A loop tryptophan, its broad ring flanked by leucines and prolines, is the most distinctive residue of this site on an MD-2-related lipid-recognition domain-containing protein from spider mites (Tetranychidae). Beside it lies a valine-rich stretch of strand and loop. All structures and binding outcomes here were computed predictions, not measurements.

Target: MIRTIAILALFVACTQARNISFTNCSPTGKINWVTVDPCDAEPCTFQPGELVTVEGELVSETGSAGPTLIVEVKVVGVWVTYPGLDSDACKYLTCPLKANVVTPFKISLTTLAWLPPMSTEIRFQLKGSDGSQYNCAQADIKIA

Starting binder: NEQEEFYRQIPEAIERIMQRSGSLSAEQQAQLERFIRWMEENGMKGAERYYRRFKRFLRRARRRQ

A model of the two together, with the target as the first chain:
Amino acid sequence: MIRTIAILALFVACTQARNISFTNCSPTGKINWVTVDPCDAEPCTFQPGELVTVEGELVSETGSAGPTLIVEVKVVGVWVTYPGLDSDACKYLTCPLKANVVTPFKISLTTLAWLPPMSTEIRFQLKGSDGSQYNCAQADIKIA
Amino acid sequence: NEQEEFYRQIPEAIERIMQRSGSLSAEQQAQLERFIRWMEENGMKGAERYYRRFKRFLRRARRRQ
């Protein structure tokens, strides 16, 4: 008898992540690719309270022992910091951050449940302790 | 809490825009108006004090100061 559970696990793993288009908003940093899970189509649409996983690879021109992650959502034309996310980027990538080395990252966050349905933008920034920007990616999203 | 941390940022940022530019753009006003309507339809979801501030900002923006 064929193992139905194995087939279902492969189906779920293969069908929900999406490589997305994004804007590099850093003058010096590079982001090689980004995938978002779940994402059925761009712009990715997220349900309130949904767990979202963002993966990719970045290259920073600057090394850092303790880079900081800042996530922002545009609301009424202004960037607002996404609350409740640990700003210690070492939770999402291997530290120390090495200059000019391809560095994988994986970030999980929960969609805010107390925002109106809207089309907007989200911005992920990697920063040093002095506030200097290492990497920046921006993408269009929808909140359902 | 997280909701308060998020909502507190919005009036502070809007005030800075209005101080620098004198008003909100048409797109910013439209988004603020949509946000206000959503809060009215959904019972404010713990953000009643911010609702009043949002309405005041929209009135100020419409007057062009």
């Amino acid at each position: 008898m064929i193992r139905t559970i194995a087939i279902l696990a492969l189906f779920v793993a293969c069908t929900q992540a999406r490589n997305i288009s994004f804007t590099n908003c850093s003058p010096t940093g590079k982001i090689n690719w980004v995938t978002v899970d779940p994402c059925d189509a761009e712009p990715c649409t997220f349900q309130p309270g949904e767990l979202v996983t963002v993966e990719g690879e970045l290259v920073s021109e600057t090394g850092s022992a303790g880079p900081t992650l800042i996530v922002e959502v545009k609301v009424v034309g202004v960037w607002v910091t996404y609350p409740g996310l640990d700003s210690d980027a070492c939770k999402y990538l291997t530290c120390p951050l090495k200059a000019n080395v391809v560095t994988p990252f994986k970030i999980s966050l929960t969609t805010l449940a107390w925002l109106p349905p809207m089309s907007t933008e989200i911005r992920f920034q990697l920063k040093g302790s002095d506030g200097s920007q290492y990497n920046c990616a921006q993408a269009d999203i929808k909140i359902a | 809490n997280e909701q308060e941390e998020f909502y507190r940022q919005i009036p502070e940022a809007i005030e800075r825009i209005m101080q620098r530019s004198g008003s909100l753009s048409a797109e910013q006003q439209a988004q603020l108006e949509r946000f206000i309507r959503w809060m009215e339809e959904n019972g404010m979801k713990g953000a009643e004090r911010y609702y009043r501030r949002f309405k005041r900002f929209l009135r100020r923006a419409r007057r062009r100061q």

The binder was a 65-residue, three-helix miniprotein, so every residue numbered above 65 belongs to the target. Its first helix lay against Trp114, Pro83 and the Val78–Thr81 strand, and its second against Val76 and the Trp114–Pro116 loop. Each round modified the running best, initially this design, and was compared with it.

## Round 1

Ile10 to Leu altered a first-helix residue that only grazed Val75, Val76 and Val80. The change was predicted to be tolerated but was not kept. Leucine settled against Val75 and Val80, a closer hydrophobic fit that brought no evident benefit.

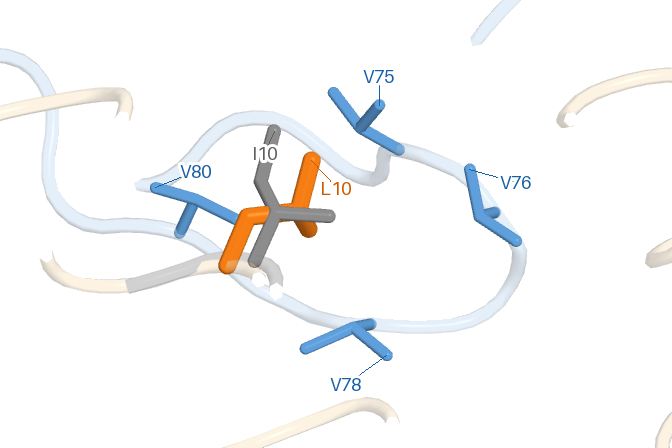
Ile10 to Leu near Val75, Val76, Val78 and Val80, with the old side chain gray, the new one orange and target residues blue. Dashes in these pictures mark polar contacts in a single prediction; the text counts only contacts that most of the models share.

## Round 2

Phe6 to Tyr came with Gln31 to Asn. Phe6 had nestled among Val75, Val80, Pro83, Leu112, Trp114 and Leu115, while second-helix Gln31 had touched Val76 and hydrogen-bonded to the Gly77 backbone. Computed binding fell steeply, and no reliable pose emerged. A hydroxyl may have been costly to bury in that nonpolar pocket, or asparagine too short to reach the backbone.

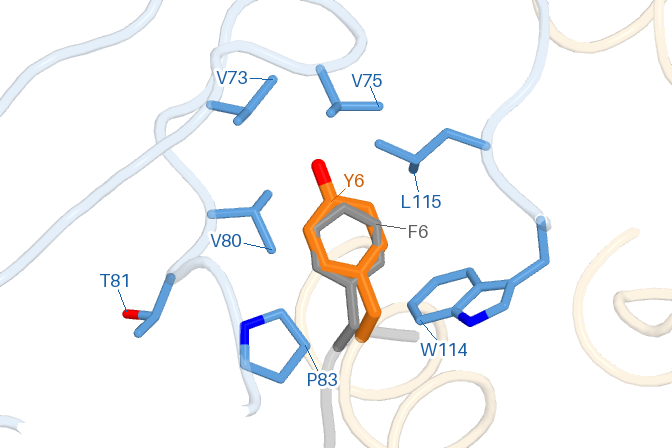
Phe6 to Tyr among Val75, Val80, Pro83, Trp114 and Leu115.

## Round 3

Ile14 to Leu altered a first-helix contact with Val76, and Arg34 to Tyr replaced a second-helix residue without a steady partner. The pair was predicted to strengthen binding and became the running best. Leu14 stayed on Val76, while Tyr34 lay against Pro116 and Pro117 and hydrogen-bonded to the Pro117 backbone. Aromatic rings stack well on prolines, a plausible explanation, although neither change was tested alone.

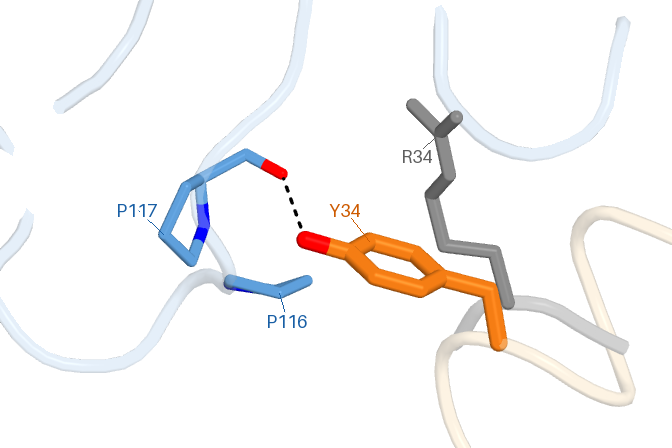
Arg34 to Tyr beside Pro116 and Pro117.

## Round 4

Gln3 to Val and Ile10 to Glu changed first-helix residues resting on Trp114 and Val75, respectively. The variant ranked far worse. Both replacements kept those partners, but Phe6 lost Leu112. Burying a carboxylate against valine was the likeliest cost, though valine's weak helix preference may have contributed.

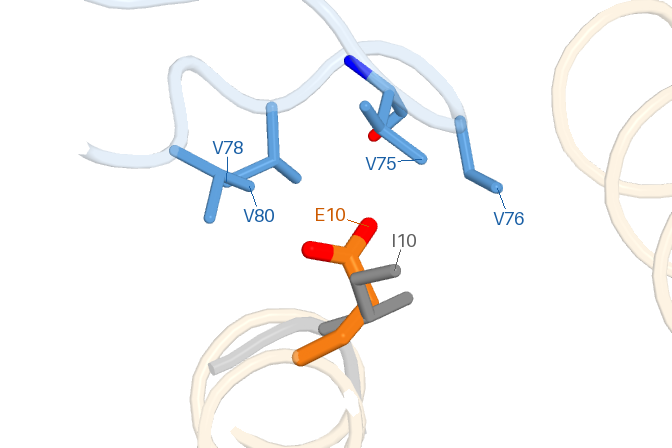
Ile10 to Glu near Val75, Val76, Val78 and Val80.

## Round 5

Glu2 to Asp was paired with Tyr7 to Lys. Glu2 had touched Pro83 and Gly84, and Tyr7 had packed against Trp114 and hydrogen-bonded to its backbone. The design was predicted to bind worse. Asp2 kept its contacts, whereas Lys7 reached Trp114 without the hydrogen bond, and Gln3 lost that tryptophan. A charged chain may have covered the ring poorly.

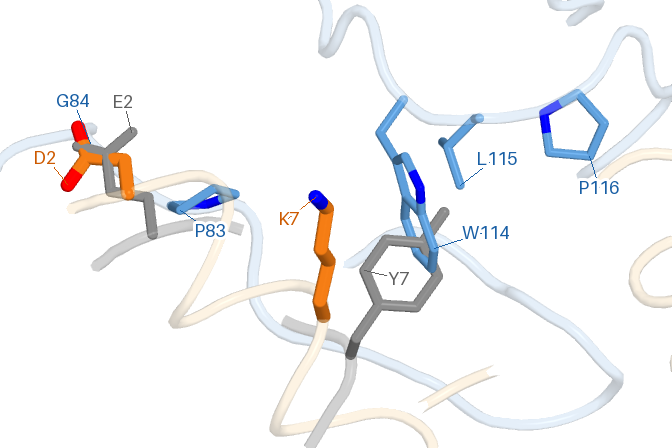
Glu2 to Asp and Tyr7 to Lys, with Pro83, Gly84 and Trp114.

## Round 6

Tyr7 to Leu and Trp38 to Met replaced two aromatics around Trp114. Trp38, on the second helix, had also covered Leu115 and Pro116. Computed binding was about unchanged, and the running best stood. Leu7 made no steady contact and Met38 touched only Trp114, but Tyr34 shifted its hydrogen bond to the Trp114 backbone, perhaps compensating. Tyr7's own bond therefore seemed dispensable here.

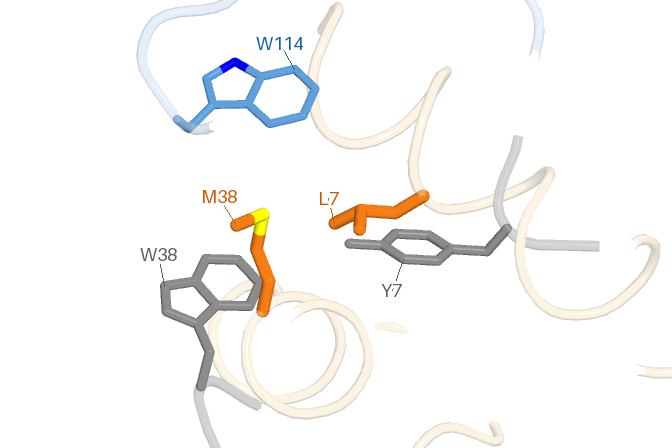
Trp38 to Met and Tyr7 to Leu near Trp114, with the old binder laid onto the new pose.

## Round 7

Gln3 to Glu accompanied Trp38 to Phe, at positions that had both touched Trp114. These changes were predicted to be tolerated and were not adopted. Glu3 remained on Trp114, while Phe38 covered Leu115, Pro116 and Pro117. A smaller ring apparently sufficed on this nonpolar loop.

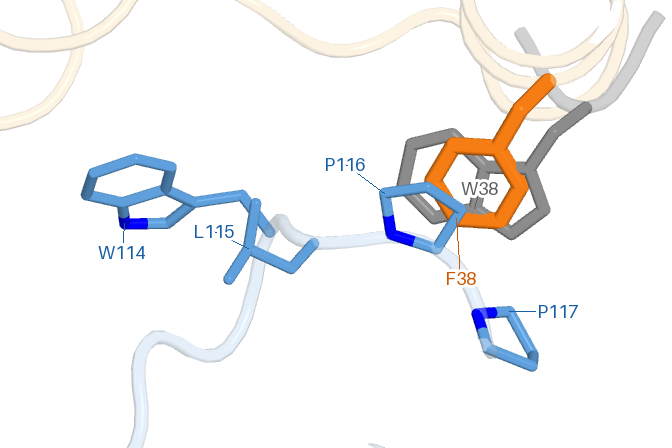
Trp38 to Phe along the Trp114–Pro117 loop.

## Round 8

Glu2 to Ala shortened the residue beside Pro83 and Gly84. With it came Phe35 to Leu, where a second-helix ring had spanned Val75, Val76, Leu115, Pro116 and Met118. The pair was predicted to be advantageous and was carried forward. Ala2 kept Pro83, and Leu35 only Pro116. The shrinking contacts did not explain the gain, though shedding a charge or easing crowding might.

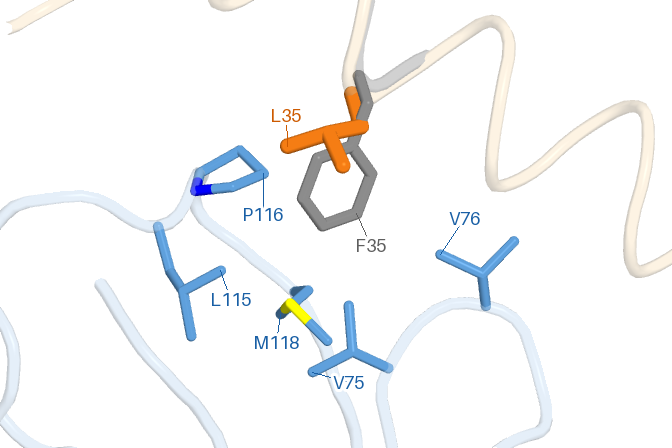
Phe35 to Leu among Val75, Val76, Leu115, Pro116 and Met118.

## Round 9

Gln9 to Lys was combined with Trp38 to Thr. First-helix Gln9 had rested on Val80 and Thr81, hydrogen-bonding to the Thr81 backbone, and Trp38 had covered Trp114 through Pro116. Computed binding went down sharply. Lys9 retained only Val80, and Thr38 only Pro116. Losing either the polar anchor or the hydrophobic bulk could have been responsible.

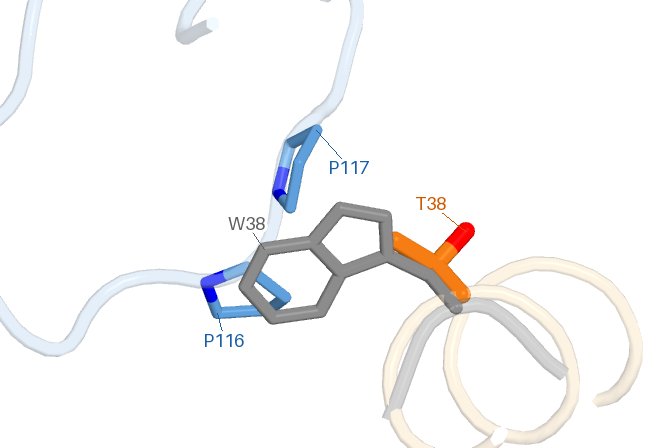
Trp38 to Thr near Pro116 and Pro117, with the old binder laid onto the new pose.

## Round 10

Ile17 to Val trimmed a first-helix residue that brushed Val78, and Arg53 to Gln changed a third-helix residue with no steady target contact. The variant ranked better and became the running best. Val17 still only skimmed Val78, and Gln53 stayed clear, so the contacts offered no explanation.

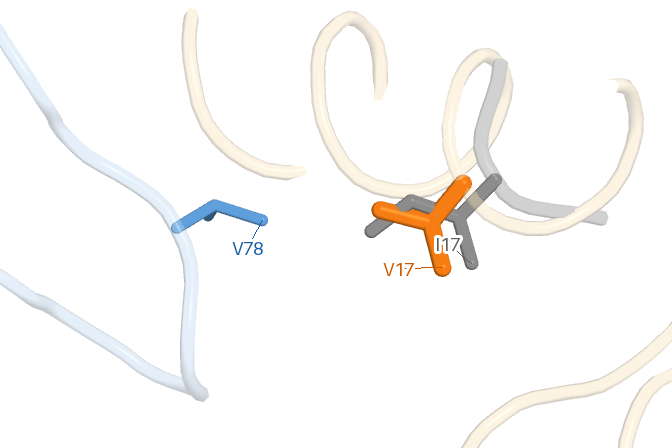
Ile17 to Val near Val78.

## Round 11

Gln28 to Ser and Leu32 to Trp altered second-helix residues lying against Val76, with Gln28 also hydrogen-bonded to its backbone. Together they were predicted to weaken binding greatly. Ser28 hardly reached the loop, and although Trp32 touched Val76, Gln31 switched its hydrogen bond from Gly77 to Val76. Serine was probably too short, tryptophan too bulky, or both.

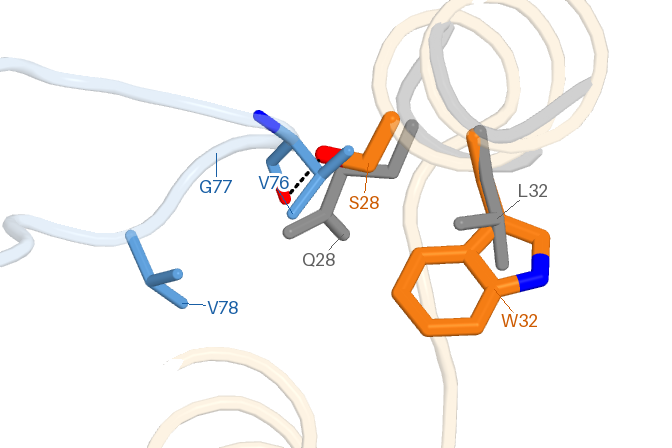
Gln28 to Ser and Leu32 to Trp beside Val76, Gly77 and Val78.

## Round 12

Ala13 to Trp enlarged a first-helix contact with Val78, while Gln31 to Val replaced the residue touching Val76 and bonded to Gly77. The result was predicted to bind much worse. Trp13 gained no further partner, and Val31 kept Val76 but had no side-chain group for hydrogen bonding. Crowding or an unsatisfied target backbone may have hurt.

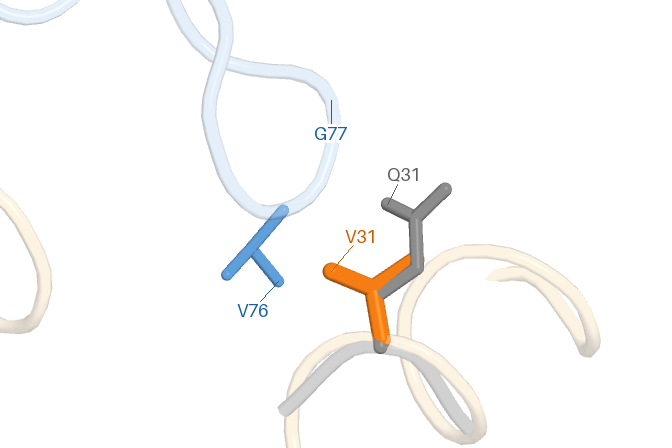
Gln31 to Val beside Val76 and Gly77.

## Round 13

Phe6 to Trp changed the ring between Val80, Pro83 and the Trp114 loop, and Leu32 to Pro changed a Val76 contact. The pair was predicted to be severely damaging. Trp6 added Val73, Val75 and Thr81 but lost Leu112. Pro32 still touched Val76, while Gln28 let go of it. Proline probably distorted the second helix, obscuring tryptophan's own effect.

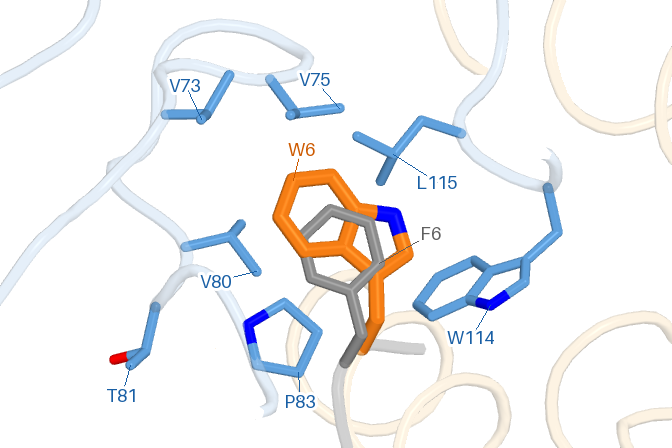
Phe6 to Trp among Val73, Val75, Val80, Pro83, Trp114 and Leu115.

## Round 14

Gln31 to Glu and Trp38 to Tyr revisited the residues facing Val76–Gly77 and Trp114–Pro116, respectively. Computed binding went down. Glu31 hydrogen-bonded to the Val76 backbone instead of Gly77, and Tyr38 lost Trp114. Since Phe38 had also lost Trp114 without penalty, the new charge or the added hydroxyl seemed a likelier cause.

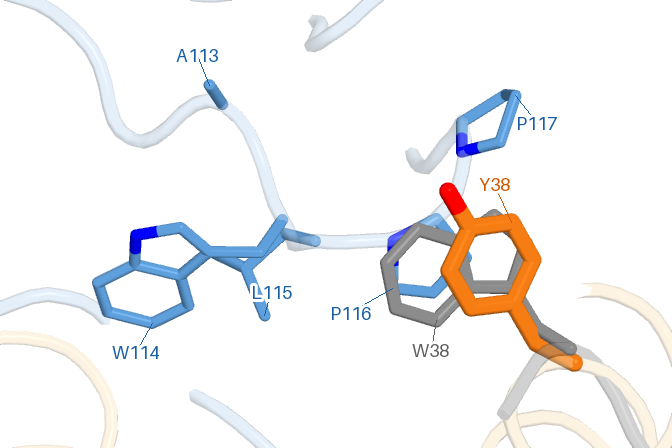
Trp38 to Tyr along the Ala113–Pro117 loop.

## Round 15

Ile10 to Leu was tried again, with isoleucine now resting on Val75. This time it ranked worse. Leu10 touched Val75 and Val76, while Ala2 lost a contact with Trp114, hinting at a shift of the first helix. The change's effect apparently depended on the surrounding design.

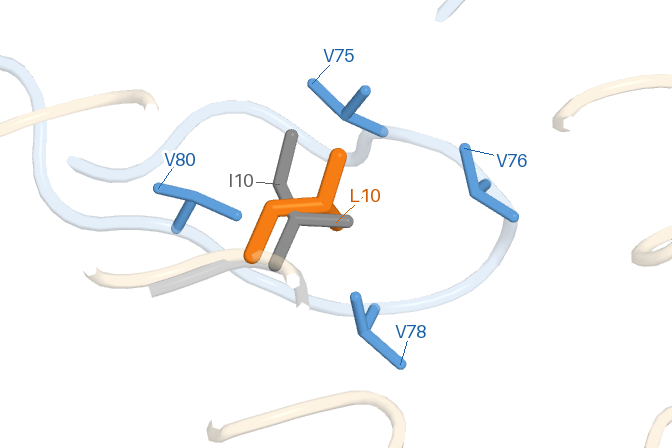
Ile10 to Leu near Val75, Val76, Val78 and Val80.

## Round 16

Tyr51 to Ala removed a third-helix ring that had no steady target contact. It was predicted to strengthen binding and was kept. Ala51 made no contact either, so any benefit was presumably indirect, perhaps through the binder's own helix packing.

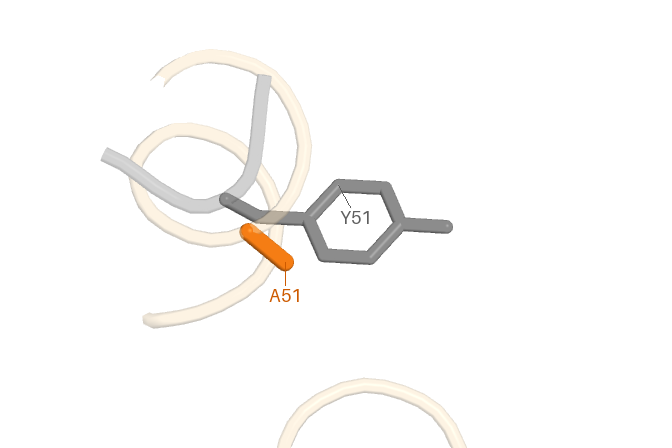
Tyr51 to Ala, with no target residue close enough to be drawn.

## The final design

Round 16 gave the overall best design, which ranked far better than the start and had a confidently predicted interface. It carried Glu2 to Ala, Ile14 to Leu, Ile17 to Val, Arg34 to Tyr, Phe35 to Leu, Tyr51 to Ala and Arg53 to Gln.

Final binder: NAQEEFYRQIPEALERVMQRSGSLSAEQQAQLEYLIRWMEENGMKGAERYARQFKRFLRRARRRQ

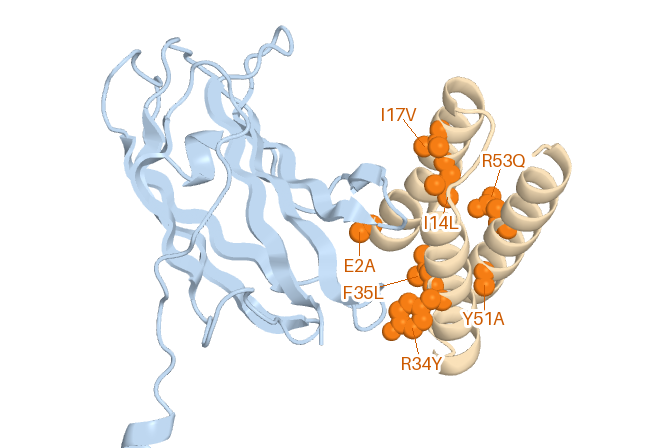
The final complex, with the target pale blue, the binder pale orange and side chains that differ from the start as orange spheres.

## What this target wants

The predictions favored hydrophobic coverage edged by neutral hydrogen bonds to the target's backbone. Phe6 filled the pocket between Val80, Pro83 and the Trp114 loop. Ile10, Ala13, Leu14 and Leu32 supplied modestly sized aliphatic contacts to Val75, Val76 and Val78. The Trp114–Pro117 loop suited Tyr34, Leu35 and a large nonpolar residue at 38, whether tryptophan, phenylalanine or methionine. Position 7 accepted tyrosine or leucine.

Glutamines were favored at 9, 28 and 31. In the final model, Gln9 bonded to the Thr81 backbone and Gln28 to that of Val76, while Gln31 simply lay against Val76.

The predictions argued against charge at 7, 9, 10 or 31, bulk at 13 or 32, proline at 32, short side chains at 28, 31 or 38, and replacing Phe6. These warnings came from paired changes, so individual blame remained uncertain. More contacts did not reliably improve computed binding, and changes away from the interface were also worth trying.